# Refining a minibinder against the thioester hydrolase YbgC

The target is acyl-CoA thioester hydrolase YbgC from Gammaproteobacteria.

Target sequence: MPESLAEFRLPIRVYVEDTDAGGIVFYANYLKYMERARTELMRSLGFDKPALFDDMQFVVSQVSLKYHSPAILDDQISVTAVLSKASRVTFEMTQHVFRGDELLVEGWVKVACINSTSKRPQGMPKPMFNALTENFNQQA

Starting binder: GLDYDFENAGEVLIVPKPDSIEITITFSEEFLETIDMTPEELMEYMKDAVELAFEIYEENEGEVEIEIGGFTFRFIQQ

Predicted starting complex, target first:
Amino acid sequence: MPESLAEFRLPIRVYVEDTDAGGIVFYANYLKYMERARTELMRSLGFDKPALFDDMQFVVSQVSLKYHSPAILDDQISVTAVLSKASRVTFEMTQHVFRGDELLVEGWVKVACINSTSKRPQGMPKPMFNALTENFNQQA
Amino acid sequence: GLDYDFENAGEVLIVPKPDSIEITITFSEEFLETIDMTPEELMEYMKDAVELAFEIYEENEGEVEIEIGGFTFRFIQQ
Repeated sequence: MPESLAEFRLPIRVYVEDTDAGGIVFYANYLKYMERARTELMRSLGFDKPALFDDMQFVVSQVSLKYHSPAILDDQISVTAVLSKASRVTFEMTQHVFRGDELLVEGWVKVACINSTSKRPQGMPKPMFNALTENFNQQA
Repeated sequence: GLDYDFENAGEVLIVPKPDSIEITITFSEEFLETIDMTPEELMEYMKDAVELAFEIYEENEGEVEIEIGGFTFRFIQQ
């Protein structure tokens, strides 16, 4: 039984703008897909407006990709987002890219929570932190 | 572009293997505190920098350390 209810997935169609001259998605383009998946995860948890962030923004401090096979033009891929570690000021996610059951890219990201003006650490609003960590508990 | 003048923005480690490639990007705390790019703009910047790093690497075989846009790129052979 897949864990789709506990694991967020974003379907993406690969368009020509995502590919290089060889017709494949270049390594760094997956960063954009992963960021989009994180954005849509937060939207699915109810955080779909900037005001709900209380002047906090997410910034990636570290990202790692292990790249097995390329997606190509017109592929339907899915990008996952699974929380693996969290505090009020940072979180880590495992993010994978699939084509059907084939794993194309393994990813990991560390995200810092900062004030959008001062750039100093700022904790997630409590409702956001609770929603995010409740989702992690369901996936665990 | 790649015309930001950062002294030490971070590191990019690239480990090519026979059946995979690993890419790890670490942003320095000072860089994150001083940039004015949106997250989307930063990811596009990194996309361009990684593409250029690969082009340079392909022209220069062996262990290579490449400076692009304030980032140090390291290609590690296994």

All structures and binding effects described here are predicted by computation, and none has been measured.

## Round 1

I21M+I23W+I25V+F54V sharply decreases predicted affinity. In the starting design, which is the first reference, binder Ile21, Ile23 and Ile25 pair through their backbones with target Tyr67, Leu65 and Val63. Ile21, Ile23 and Phe54 also rest against the target's Tyr27. The variant cannot be placed reliably, perhaps because so much of this cluster changes at once.

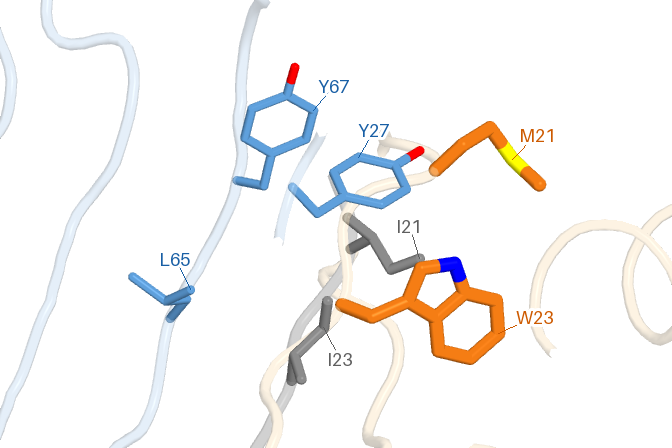
I23W and I21M, overlaid on the earlier pose near target Tyr27, Leu65 and Tyr67, with old side chains gray, new ones orange and target residues blue. Throughout, dashed lines are the polar contacts of just the one model drawn; a bond that most other predictions lack is treated as absent in the text.

## Round 2

T24S+L32F+V50N+F54N is predicted to be severely damaging. Again no trustworthy binding arrangement emerges. In the reference, binder Thr24 and Leu32 meet target Ser64 and Ser61, while Val50 and Phe54 cover target Phe26. Polar asparagines probably suit that aromatic surface poorly.

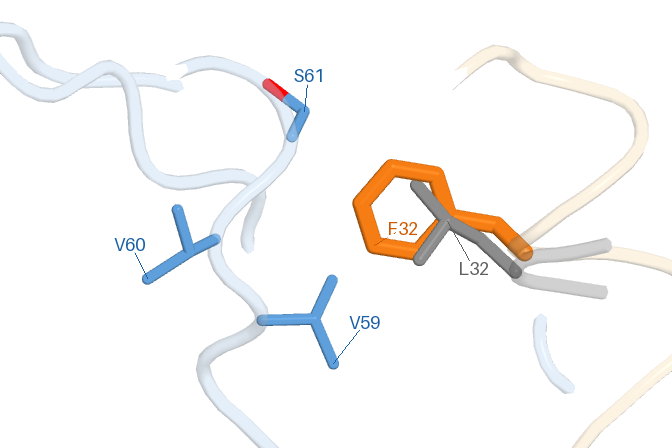
L32F beside target Val59, Val60 and Ser61.

## Round 3

With T24Y+L32I+E40K+V50Y, predicted binding is weaker. Binder Tyr24 still touches target Ser64 but loses threonine's hydrogen bond, a possible cost. Ile32 adds contact with target Val59, Tyr50 keeps valine's partners, and Lys40 removes a like-charge pairing with target Glu35 without finding a steady partner.

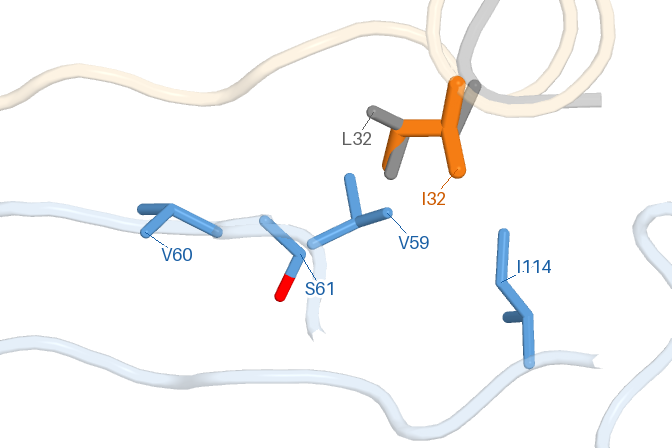
L32I with target Val59, Val60, Ser61 and Ile114.

## Round 4

D19S+I21V+T24H+E33L is predicted to be tolerated, with little change, and the reference stays. Binder Val21 preserves isoleucine's contacts with target Tyr27 and Tyr67, and His24 keeps the hydrogen bond to target Ser64. Ser19 remains peripheral, while Leu33 settles against target Lys119 with no evident net benefit.

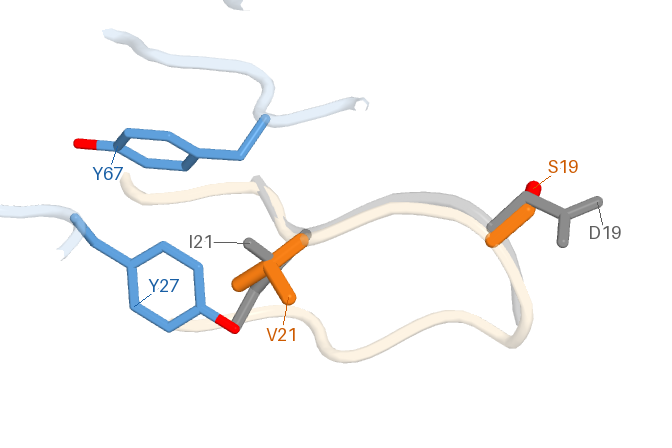
I21V and D19S near target Tyr27 and Tyr67.

## Round 5

After I23S+L32V+E44Q+K47Q, predicted affinity decreases steeply. Binder Ser23 retains its contacts but offers target Tyr27 much less nonpolar surface. Val32 trades target Ser61 for Val59, and Gln44 turns a salt bridge with target Lys32 into a hydrogen bond. Gln47 keeps lysine's partners. Several modest losses may be adding up.

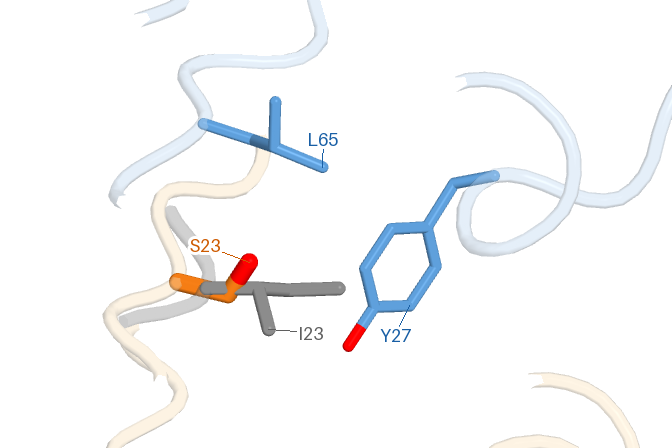
I23S next to target Tyr27 and Leu65.

## Round 6

F27Y+M43N+K47V+V50I increases predicted affinity, and this design becomes the reference. The contacts change little. Binder Tyr27 holds phenylalanine's place at target Val60 and Ser61, and Asn43 touches target Lys32 as well as Leu31. Val47 stays on target Ala28 and Asn29, and Ile50 on Phe26 and Ala28. Removing a positive charge near Lys32 or filling space beside Phe26 could help, but no single replacement can be credited.

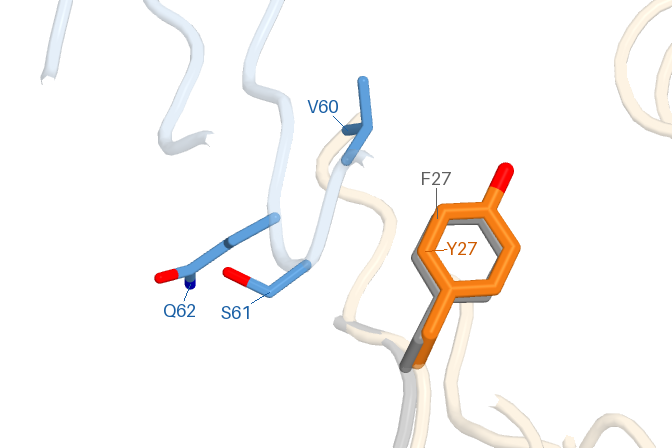
F27Y alongside target Val60, Ser61 and Gln62.

## Round 7

I23V+T26A+E33L+I50V is predicted to be damaging. Shortened to valine, binder residue 23 loses target Tyr27 and residue 50 loses Ala28. Binder Ala26 cannot make threonine's hydrogen bond to target Gln62. Leu33 again reaches target Lys119, apparently too little to make up for three trimmed side chains.

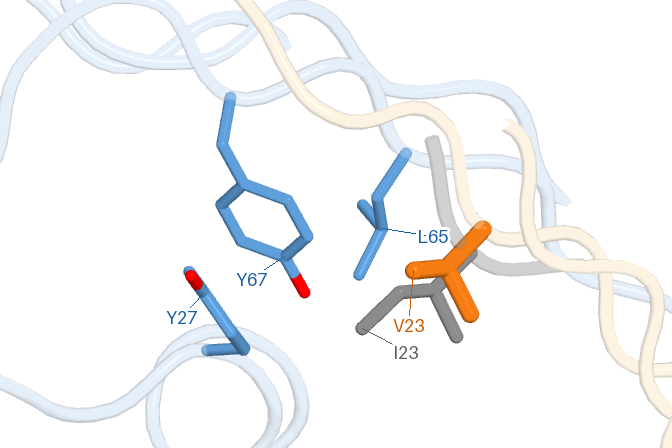
I23V among target Tyr27, Leu65 and Tyr67.

## Round 8

Predicted binding is much weaker for D19E+E22I+P39D+E51K. Binder Ile22 gives up glutamate's salt bridge to target Lys66. Asp39, replacing a proline that only grazed the target, engages Gln57 and hydrogen-bonds to the Phe58 backbone. The binder shifts, and its hydrogen bonds to target Ser64 and Gln62 disappear, suggesting that the new contacts come at the expense of the strand's fit.

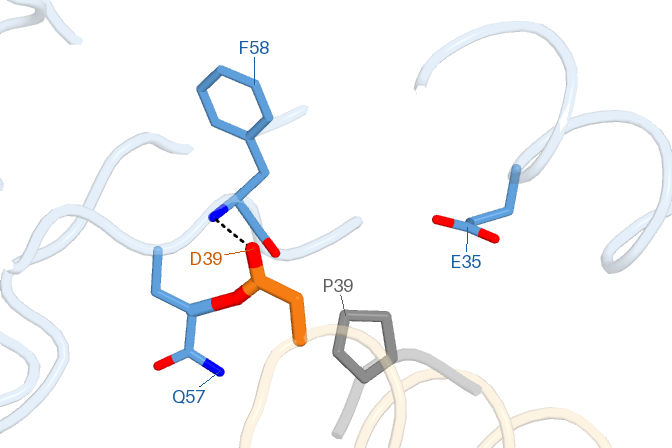
P39D near target Glu35, Gln57 and Phe58.

## Round 9

D19R+T26Y+E33Y+P39F brings a large decrease in predicted affinity. Binder Tyr33 gains target Lys119 and a hydrogen bond to Arg120, and Phe39 lies against target Gln57, Val59 and Ile114. Binder Tyr26 touches target Gln62 without threonine's hydrogen bond. That loss may matter, but the contacts hardly explain so large a drop.

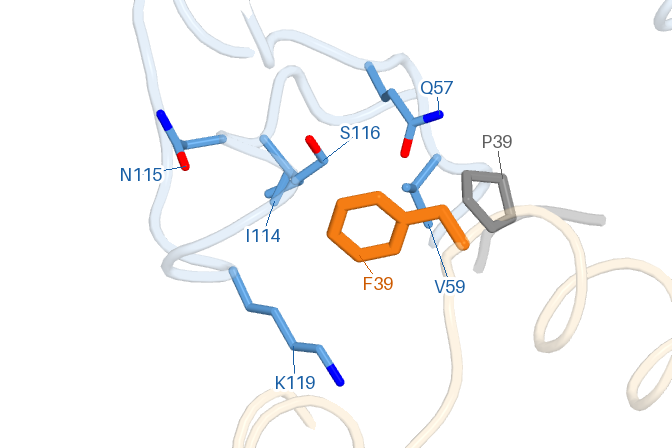
P39F, with the old binder overlaid on the new pose, near target Gln57, Val59, Ile114 and Lys119.

## Round 10

P16I+S20Q+I25V+A49V is predicted to be advantageous and is carried forward as the reference. Binder Gln20 hydrogen-bonds to target His68, whereas serine leaned on Lys66. Val25 keeps its pairing with target Val63 but releases Leu31. Elsewhere, binder Thr24 gains target Gln62, and Glu22 loses its salt bridge. Ile16 and Val49 make no lasting target contact, so any contribution from them is probably indirect. I25V also appeared in round 1, which shows how a shared outcome can mislead about one replacement.

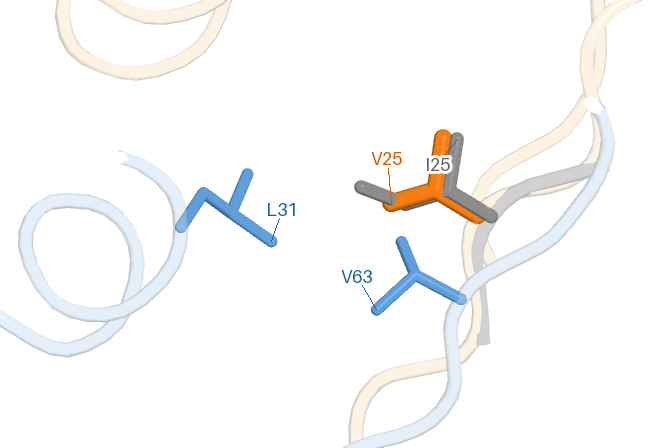
I25V beside target Leu31 and Val63.

## Round 11

L32D+E40K+N43A+E51Q makes predicted binding far weaker. Binder Asp32 puts a charge beside nonpolar target Val59 and loses Ser61. Lys40 forfeits the salt bridge that glutamate now makes with target Lys49, and Ala43 moves from target Leu31 to Lys32. Gln51 still touches target Phe26, so the two new charges are plausible suspects.

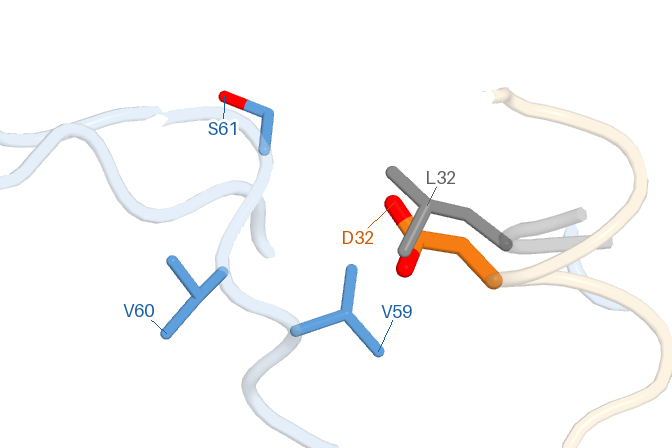
L32D facing target Val59, Val60 and Ser61.

## Round 12

For E22Q+E33Y+P39Y+F54A, predicted affinity decreases greatly. Binder Ala54 no longer reaches target Phe26 and Tyr27, and Gln20 loses its bond to target His68. Gln22 gains a hydrogen bond to target Ser64, Tyr33 reaches Ile114 and Lys119, and Tyr39 adds Val60. These additions apparently cannot replace the aromatic packing.

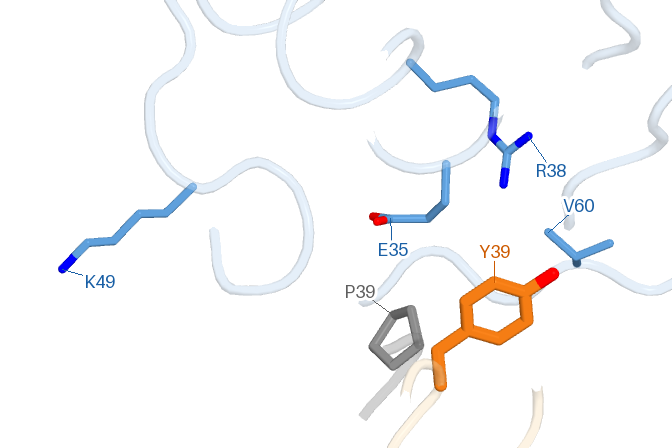
P39Y with target Glu35, Arg38, Lys49 and Val60.

## Round 13

P18E+I21T+I23L+N43M is predicted to be highly damaging. Binder Thr21 and Leu23 keep their backbone hydrogen bonds, but both lose target Tyr27, and Thr21 stops packing against Tyr67. The bond to target His68 also goes, although Met43 broadens its reach to target Lys32 and Glu35. Backbone pairing seems insufficient without well-fitting side chains.

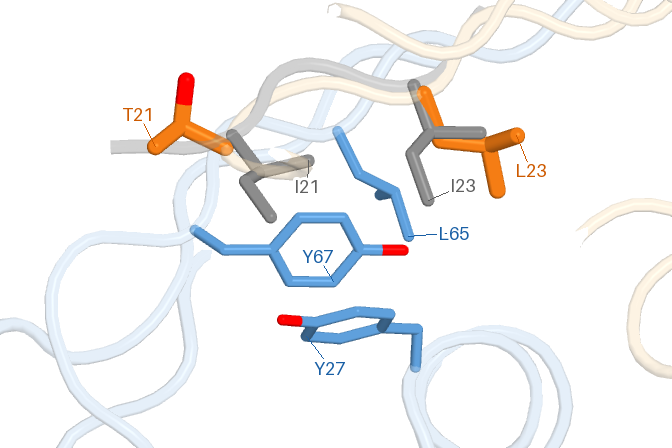
I23L and I21T near target Tyr27, Leu65 and Tyr67.

## Round 14

With D19Y+E44G+I50F+F54Y, predicted affinity decreases. Binder Phe50 and Tyr54 retain their predecessors' partners among target Phe26, Tyr27 and Ala28, but the His68 hydrogen bond and some packing against Ser64 are lost. Bulkier side chains may nudge the strand, and Gly44, which drops a faint contact with target Lys32, may loosen its helix.

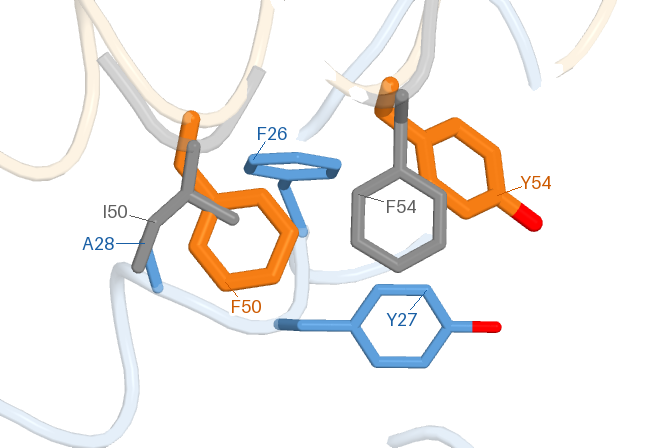
I50F and F54Y against target Phe26, Tyr27 and Ala28.

## Round 15

D19H+Q20P+I21V+E22D leaves predicted binding much weaker. Binder Pro20 touches target Lys66, Tyr67 and His68 but lacks glutamine's hydrogen bond, and proline generally fits strands badly. Val21 and Asp22 keep their contacts. Since I21V was part of a tolerated set in round 4, proline is the likelier cause.

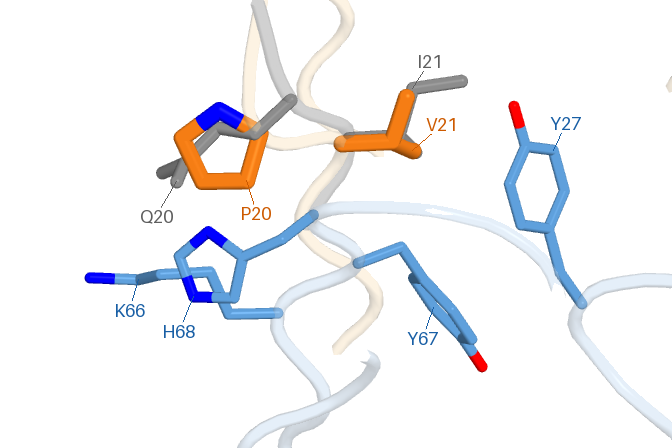
I21V and Q20P near target Tyr27, Lys66, Tyr67 and His68.

## Round 16

T26F+L32K+E33N+I50E strongly decreases predicted affinity. Binder Phe26 loses the bond to target Gln62, Lys32 leaves target Val59 and Ser61, and Glu50 abandons target Phe26 and Ala28. Asn33 remains marginal. Charged side chains probably prefer water to these largely nonpolar sites.

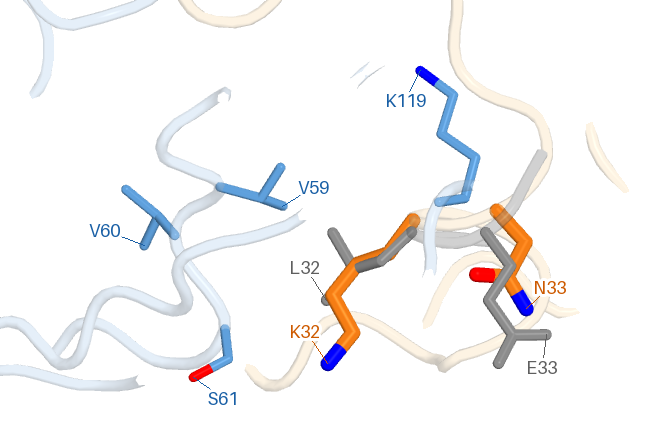
L32K and E33N with target Val59, Val60, Ser61 and Lys119.

## What the target wants from a binder

The best design comes from round 10 and combines F27Y+M43N+K47V+V50I with P16I+S20Q+I25V+A49V. Its predicted binding is far stronger than that of the starting design, and its interface is modelled with confidence.

Final binder: GLDYDFENAGEVLIVIKPDQIEITVTYSEEFLETIDMTPEELNEYMVDVIELAFEIYEENEGEVEIEIGGFTFRFIQQ

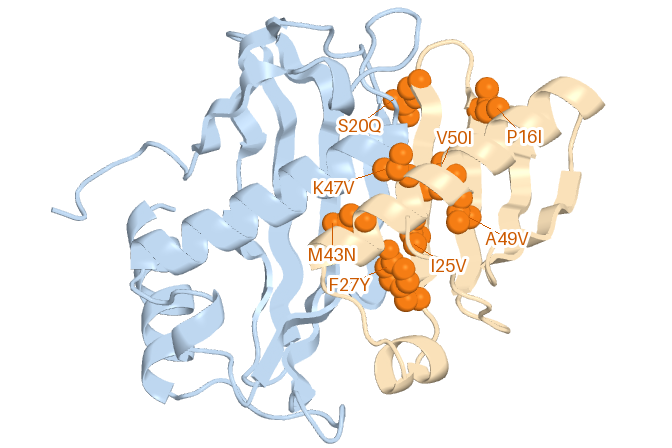
The whole final complex, with the target pale blue, the binder pale orange and side chains that differ from the start as orange spheres.

Because replacements always came in groups, individual preferences are inferences. The predictions favor a binder strand, residues 20 to 27, paired with the target's strand from Ser61 to Tyr67. One face needs branched nonpolar side chains: isoleucine or possibly valine at 21 and isoleucine at 23 against target Tyr27 and Tyr67, and valine or isoleucine at 25 against Val63. The other face benefits from hydrogen bonds, from binder Gln20, Thr24 and Thr26 to target His68, Ser64 and Gln62. An aromatic residue at 27 and leucine at 32 cover target Val59 to Ser61.

On the binder's second helix, the predictions favor Val47, Ile50 and Phe54 over the target patch from Phe26 to Asn29, with Glu40 within reach of target Lys49. They disfavor charges at binder positions 32 and 50, a small side chain at 54, proline within the strand, and replacing Pro39 to gain contacts at the rim.